# Reshaping a minibinder against a sensor histidine kinase

Our target is a sensor histidine kinase from Pseudomonadota, possibly just one domain of it. The site is mostly helical, with nonpolar patches among charged and polar side chains.

Target sequence: RQLIRKAPRKKEPVNINEAIREIVELVQGEARKCGALLAMQLAECLPSVEGDRVELQQVMLNLIINALEAMSGIDGLRQVHVSTGEADGGCVLVTVRDSGPGFGPNGADHAFTAFYTTKSTGLGMGLSICRSIIDAHRGRLWASECSPRGALVQFTLPRHHDVSSS

Our 77-residue binder faces it with two helices and starts as: QRRADGFSSAEDVNRRLLALVRRLFKNLRRLFFRAFAAVIDDDDDDDESEERARFLKKYWKKAKRQYRILKRRYRRQ

This is the structural model for those sequences.
């Protein structure tokens, strides 16, 4: 029910892989300072998506920063892995995985629903903002637990449909 | 031995990433001010509204600190 939605700006074809590469490049220094390994596995032939590049990059930055912060208290390996691929229906799928503690005993749904009533880390606010942006892009964002440990945040975006008829 | 002009030098990369940081922060600032205004304008002075305002202020302070760190990383002195 949280809906912080910017007024839509001009949407255009976005190369999501390039948008992600730029964000990963931006935050490599921060990951290194946190003792975390930040890695990518991006699909080679990924369709463009219709969207606002800056807003989608804001999502990626928030997700990676959330992952780094979630791992700040652990003693083991700290990894963030960002990947892209195609999902059913020709959508683009983006995945952010970390090796942190996950979402705790109440699971991922609790993190979204309790975000503004908890004083913990601000994690809920960041995920709610991300979900609002992805919803405005006609996508879906969700989170789940990763085996053997860690959090998994994923979102889909519809592919851009070229208007030219060839 | 001078810096070469025009090609993908470390300075060109830093300039590009600094511009990205500034675009991202500008976008985040707009989102924050809309969210904060909605909390204040919703406004009946109850405990839930005050808690949301405190949470948003805490989130914003943290975001500003993160932006400063990213900006310093890519700004030559």
């Amino acid at each position: 029910r949280q809906l912080i939605r910017k007024a839509p700006r001009k949407k255009e074809p976005v190369n999501i892989n390039e948008a992600i590469r730029e964000i990963v490049e931006l935050v490599q220094g921060e990951a290194r300072k946190c003792g975390a390994l930040l890695a990518m596995q991006l699909a080679e032939c990924l369709p463009s998506v219709e969207g606002d590049r800056v807003e989608l990059q804001q999502v990626m930055l928030n997700l990676i920063i959330n992952a780094l912060e979630a791992m700040s208290g652990i003693d083991g390996l700290r990894q963030v892995h960002v990947s892209t691929g195609e999902a059913d229906g020709g959508c683009v799928l983006v995945t952010v995985r970390d090796s942190g503690p996950g979402f705790g005993p109440n699971g991922a749904d609790h993190a979204f629903t309790a975000f503004y009533t908890t004083k913990s880390t601000g994690l809920g606010m960041g995920l709610s903002i991300c979900r609002s942006i992805i919803d405005a892009h006609r996508g879906r964002l969700w989170a789940s637990e990763c085996s053997p440990r860690g959090a998994l945040v994923q979102f889909t975006l519809p592919r851009h449909h070229d208007v030219s008829s060839s | 031995q001078r810096r070469a002009d025009g090609f993908s030098s470390a300075e060109d990369v830093n300039r590009r990433l600094l511009a990205l940081v500034r675009r991202l922060f500008k976008n985040l600032r707009r989102l924050f001010f809309r969210a904060f205004a909605a909390v204040i304008d919703d406004d009946d002075d109850d405990d839930e509204s005050e808690e949301r305002a405190r949470f948003l202020k805490k989130y914003w302070k943290k975001a500003k600190r993160q932006y400063r760190i990213l900006k310093r990383r890519y700004r030559r002195q």

All structures and effects here are computed predictions, plausible but never checked by experiment. Each design is compared with the parent sequence, the best so far, and every replacement is in the binder.

## 1. N27Q+Y59W

We begin with N27, which rests on target V54, and Y59, which lies against target M125 and I129. Enlarging both is predicted to diminish binding sharply. The model cannot place this binder reliably, so contacts offer no explanation. We keep the parent sequence.

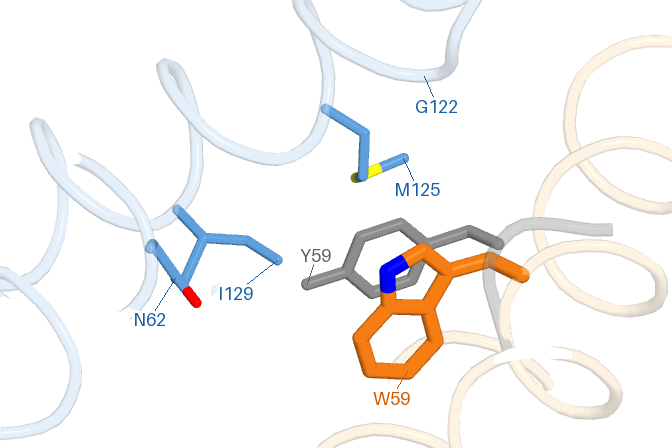
Y59W overlaid on the parent pose near target M125 and I129, with the old side chain gray, the new orange and target residues blue. Dashes in these pictures mark polar contacts in a single prediction; a bond that most other predictions lack is treated as absent in the text.

## 2. L17M+Y59W

Now the same tryptophan joins a replacement of L17, which leans on target E25 and L26. The pair comes out far behind in the prediction. Both preserve hydrophobic character, but with no dependable placement, we cannot blame either.

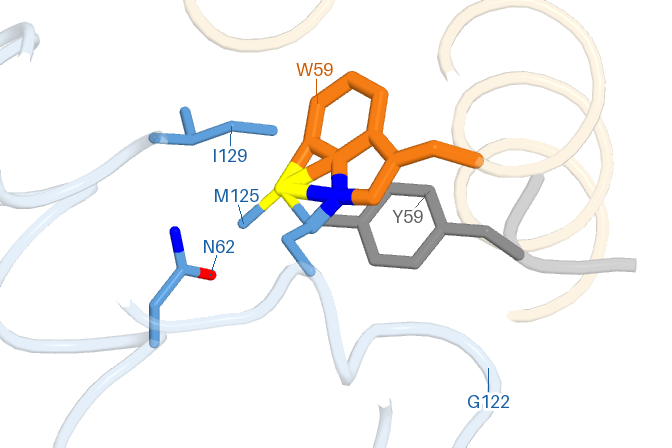
Y59W beside target N62, M125 and I129.

## 3. R73L+Y74F

R73 touches target G29 and forms a salt bridge with target E30, close to the like-charged target K33. Y74 contacts target L26 and hydrogen-bonds to the backbone there and at target E25. This design is predicted to bind much worse. Its position is uncertain, but losing both charge and hydroxyl may remove polar anchors.

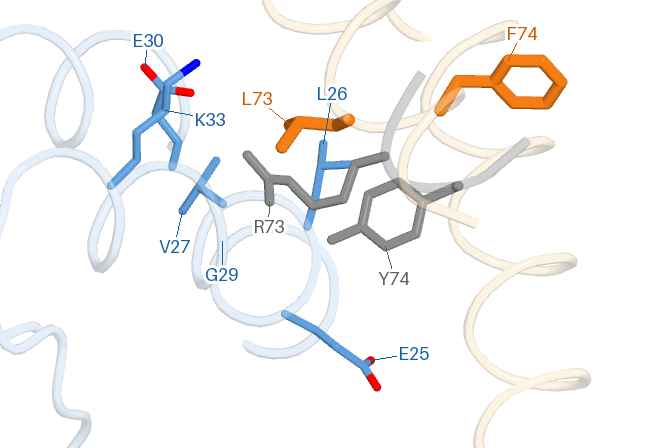
R73L+Y74F near target E25, L26, E30 and K33.

## 4. N27Q+L28A

In helix 1, N27 meets target V54 and L28 meets target Q58. The modelled interaction gets far weaker, and no clear arrangement emerges. Alanine may leave a gap, though we cannot separate that from the longer glutamine.

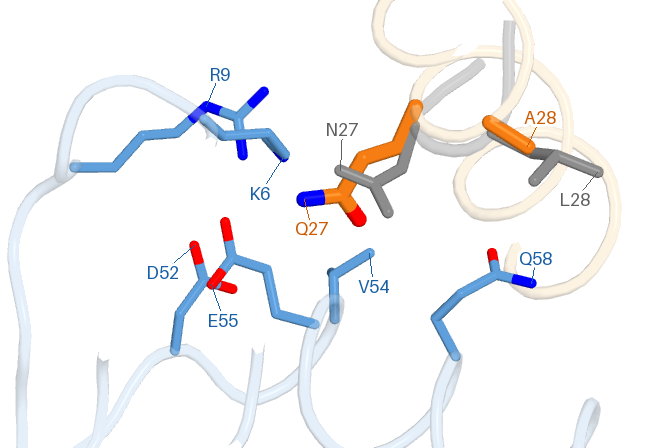
N27Q+L28A overlaid on the parent pose near target V54 and Q58.

## 5. R16M+L17R+R23K+E51M

R16 makes salt bridges to target E22 and E25, while L17 contacts target E25 and L26. R23 grazes target E22 and V54, and E51 has no lasting partner. The design scores below the parent sequence, without a trustworthy placement. Shifting the arginine along may sacrifice both charge pairing and nonpolar contact.

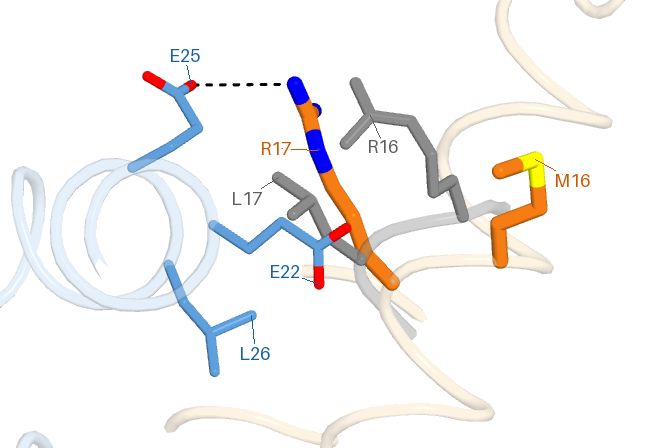
R16M+L17R beside target E22, E25 and L26.

## 6. N27Q+Q66L

Here N27, against target V54, changes alongside Q66, which only brushes target I65. Together they are predicted to diminish binding greatly. The complex is poorly defined. Glutamine 27 recurs in our losses, but has never been tested alone.

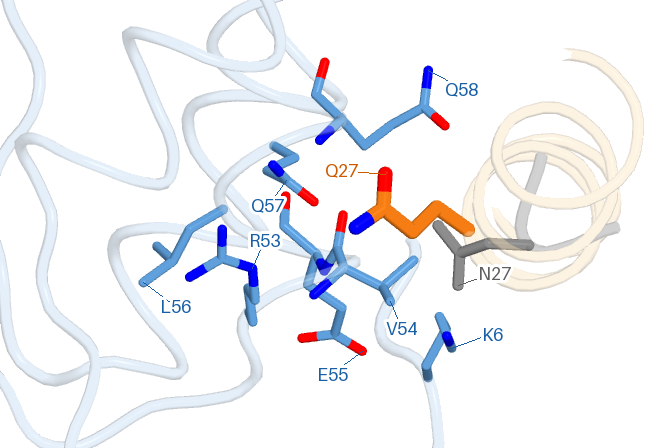
N27Q overlaid on the parent pose near target V54 and Q58.

## 7. L24F+L31M+E48D+F55A

L24 sits against target Q57 and Q58, and F55 against target G122 and M125. L31 skims target I4 and I129, while E48 makes no stable contact. The prediction puts this design far behind and leaves its docking unresolved. Crowding at 24 or a cavity at 55 could contribute.

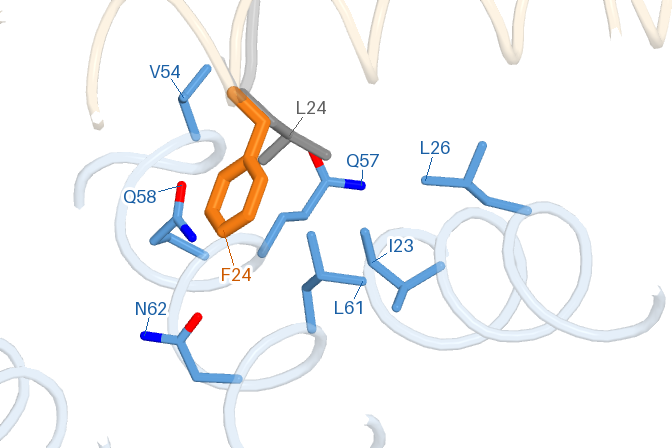
L24F overlaid on the parent pose near target Q57, Q58 and L61.

## 8. L20F+R34W+Q66R+R73E

L20 contacts target E22 and L26, and R73 pairs with target E30. R34 and Q66 lightly touch target R5 and I65, respectively. Predicted binding is much worse, with no firm placement. One suspect is the charge reversal at 73, which could repel target E30.

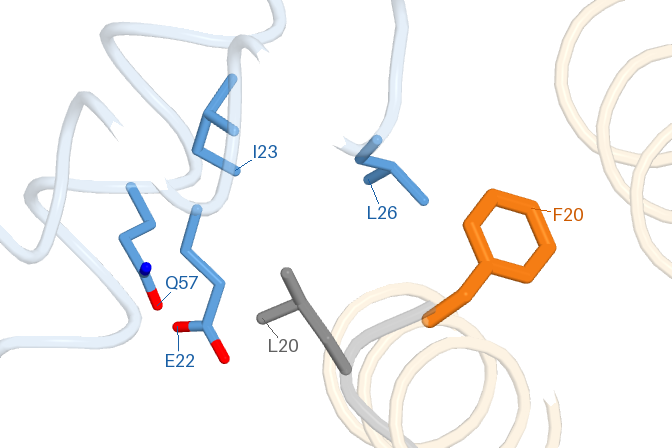
L20F overlaid on the parent pose near target E22, I23 and L26.

## 9. N27L+E48Y+E51D+K62Q

N27 touches target V54, K62 forms a salt bridge with target E69, and neither E48 nor E51 holds a steady contact. This combination scores far below the parent sequence. The geometry is unreliable, though neutralizing K62 plausibly costs a useful charge pair.

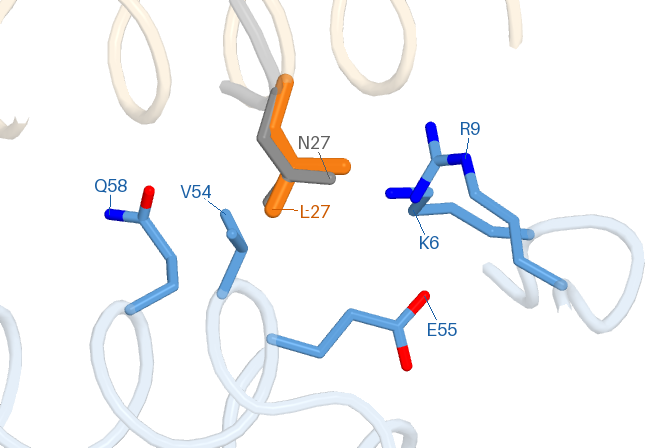
N27L overlaid on the parent pose near target V54 and Q58.

## 10. R16I+L17A

We return to R16, paired with target E22 and E25, and L17, against target E25 and L26. The modelled interaction weakens greatly, and the binder finds no convincing position. As in design 5, lost charge and reduced nonpolar contact are both possible causes.

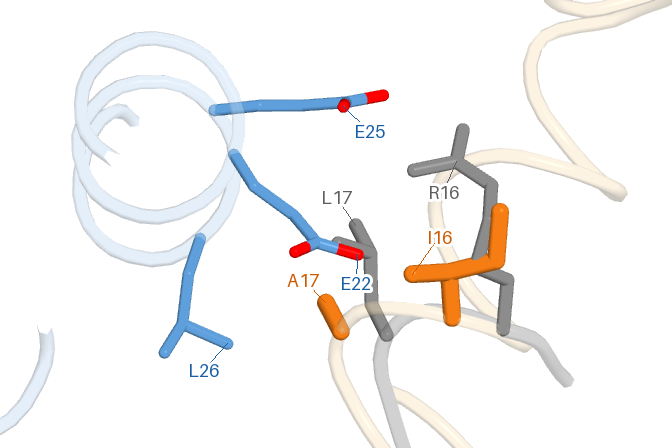
R16I+L17A overlaid on the parent pose near target E22, E25 and L26.

## 11. L31D+F55N+I69Y+Y74F

F55 covers target G122 and M125, and Y74 hydrogen-bonds to the target backbone at E25 and L26. L31 grazes target I4 and I129, as I69 does target E30. The design comes out far behind in the prediction, its placement unclear. Polar groups at 31 and 55 may suit their nonpolar neighbors poorly, and the hydroxyl at 74 is gone too.

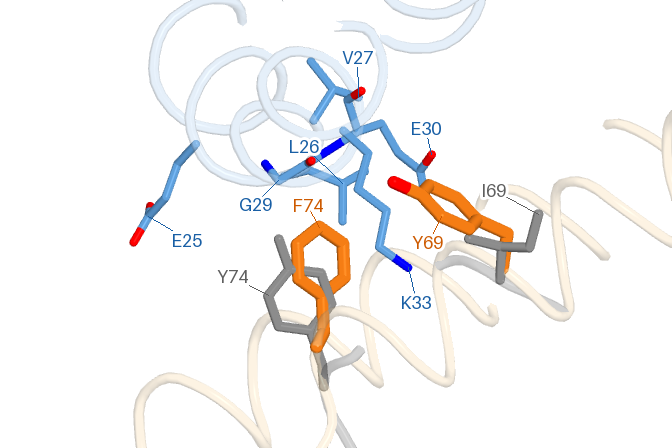
I69Y+Y74F overlaid on the parent pose near target E25, L26 and E30.

## 12. N27Q+L31S+F55A+Q66N

N27 rests on target V54, and F55 on target G122 and M125. L31 brushes target I4 and I129, and Q66 brushes target I65. These replacements are predicted to diminish binding severely. We get no usable contacts, but smaller side chains at 31 and 55 may leave too little hydrophobic surface.

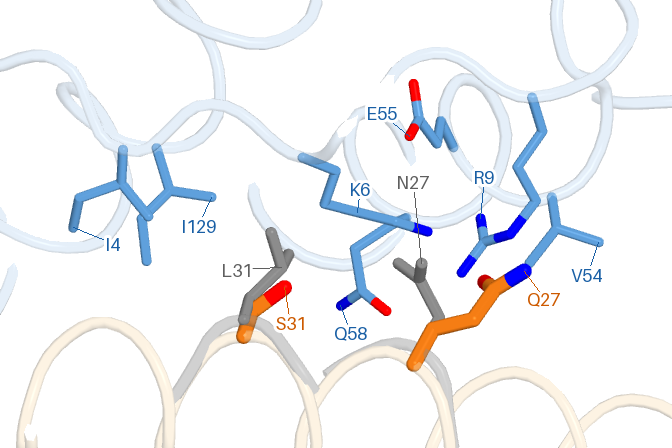
N27Q+L31S overlaid on the parent pose near target I4, V54 and I129.

## 13. Y59F+R73L

Y59 lies against target M125 and I129, while R73 bridges to target E30. The design scores far below the parent sequence and cannot be docked with confidence. As in designs 3 and 8, losing the positive charge at 73 may matter.

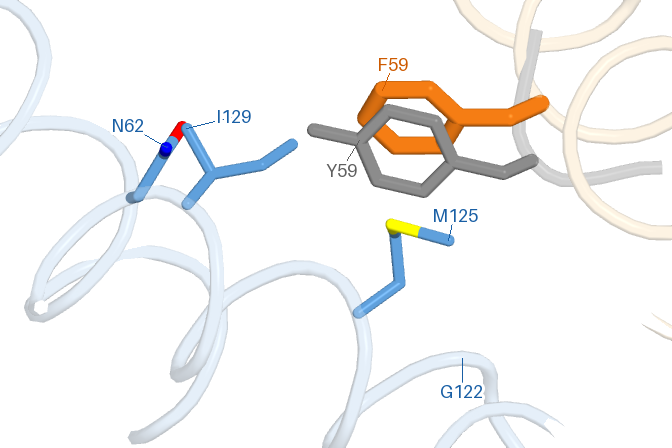
Y59F overlaid on the parent pose near target N62, M125 and I129.

## 14. L20I+L24M+E51R+F55Y

L20 touches target E22 and L26, L24 touches target Q57 and Q58, and F55 touches target G122 and M125. E51 has no consistent partner. The result is predicted to bind far worse. The contacting residues change only modestly, and the uncertain structure does not explain the drop.

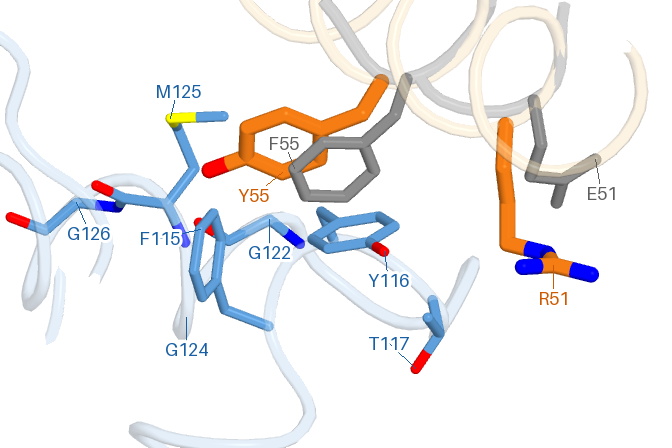
E51R+F55Y overlaid on the parent pose near target Y116, G122 and M125.

## 15. L17E+L28P

L17 leans on target E25 and L26, and L28 on target Q58. The modelled interaction gets much weaker, with no settled arrangement. Glutamate could repel target E25, and proline could disrupt helix 1. Our parent sequence is still the starting one.

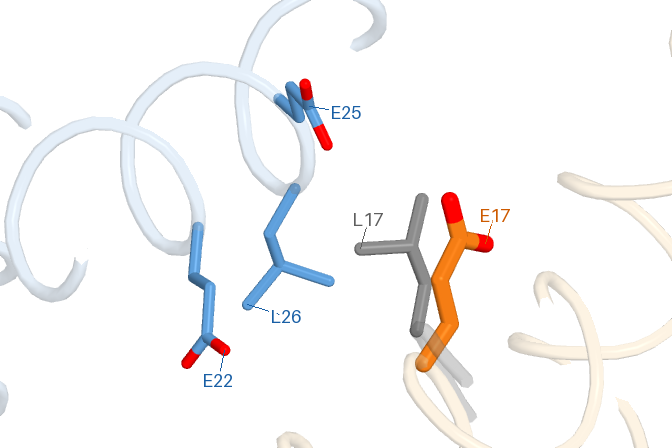
L17E beside target E22, E25 and L26.

## 16. D47P+Q66L

D47 has no steady target contact, and Q66 only skims target I65. This pair is predicted to boost binding greatly and becomes the parent sequence.

L66 now nestles against target I65, while P47 still has no stable partner. Binder L31 gains contact with target I133, and F55 with target S120. Leucine plausibly suits the nonpolar isoleucine better than an amide does, and proline may steady the beginning of helix 2. Yet Q66L also appears in the losing design 6, so any benefit seems to depend on its company.

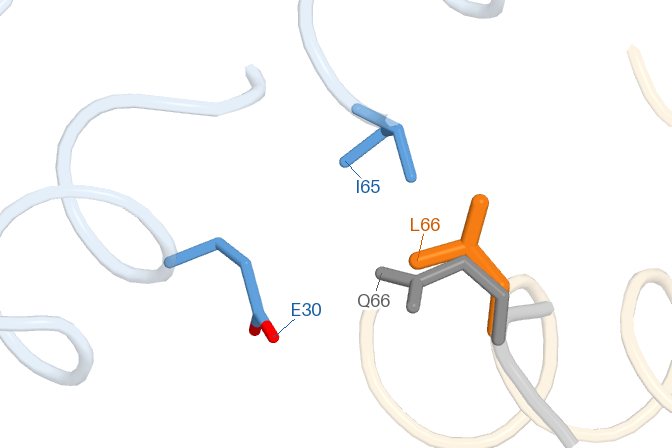
Q66L near target E30 and I65.

## 17. L17M+D43N+Y59W+A63Q

L17 contacts target E25 and L26. In the new parent sequence, Y59 hydrogen-bonds to target N62 and lies against target M125, G126 and I129. Neither A63 nor the loop residue D43 has a lasting contact. The design comes out ahead in the prediction, and we keep all four replacements.

M17 retains the leucine's partners. W59 keeps the nonpolar contacts but gives up the hydrogen bond, Q63 grazes target N62, and N43 stays unengaged. Binder F55 trades target S120 for G122, and Y74 regains its backbone bond to target E25.

The broader indole may cover the hydrophobic patch better. But L17M+Y59W loses heavily in design 2, so the pair may help only once the binder is well seated, or the other replacements may supply the gain.

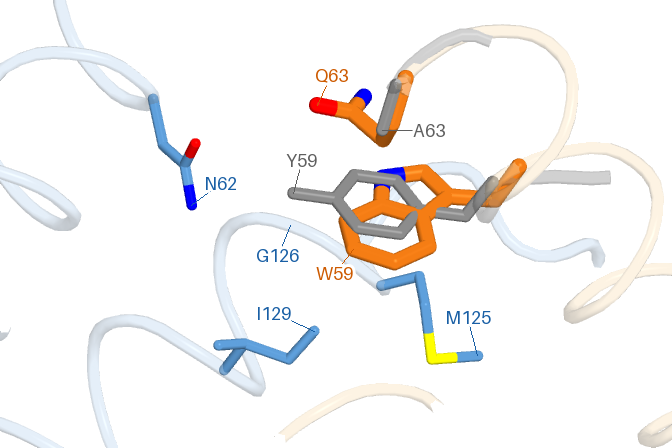
Y59W+A63Q near target N62, M125, G126 and I129.

## What the predictions favor

Design 17 is our best overall, with a confidently modelled interface and far better predicted binding than the start. It carries L17M+D43N+D47P+Y59W+A63Q+Q66L.

Final sequence: QRRADGFSSAEDVNRRMLALVRRLFKNLRRLFFRAFAAVIDDNDDDPESEERARFLKKWWKKQKRLYRILKRRYRRQ

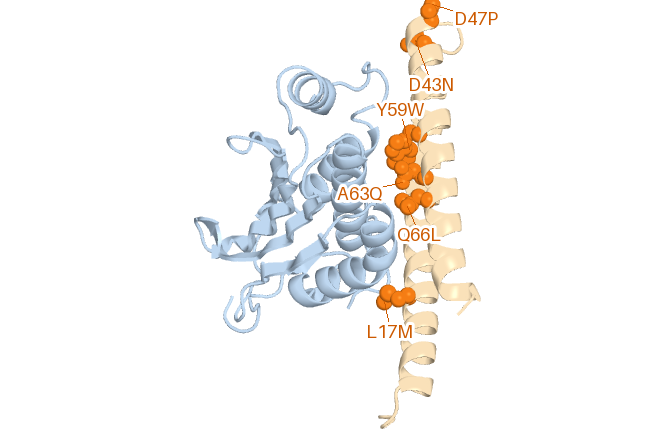
The final complex, with the target pale blue, the binder pale orange and side chains that differ from the start as orange spheres.

Because replacements always come in groups, our conclusions about single positions are inferences. The predictions favor a hydrophobic binder face: M17, L20 and V21 around target L26, leucines 24 and 28 along target Q58, and leucine 66 against target I65. Aromatic rings at binder 55 and 59 cover target G122 and the M125–I129 patch.

Around that face, they favor complementary charges. Binder R16, R30, K62 and R73 pair with target E25, E55, E69 and E30, respectively, and binder E48 pairs with target K119. Tyrosine hydroxyls suit binder 67, by target Q58, and binder 74, by the target backbone at E25 and L26.

The predictions discourage combinations that remove those positive charges at 16, 62 or 73, replace N27 or F55, shrink the contacting leucines, or put proline in the middle of helix 1. Above all, this target appears to want close nonpolar contact edged by well-placed polar partners.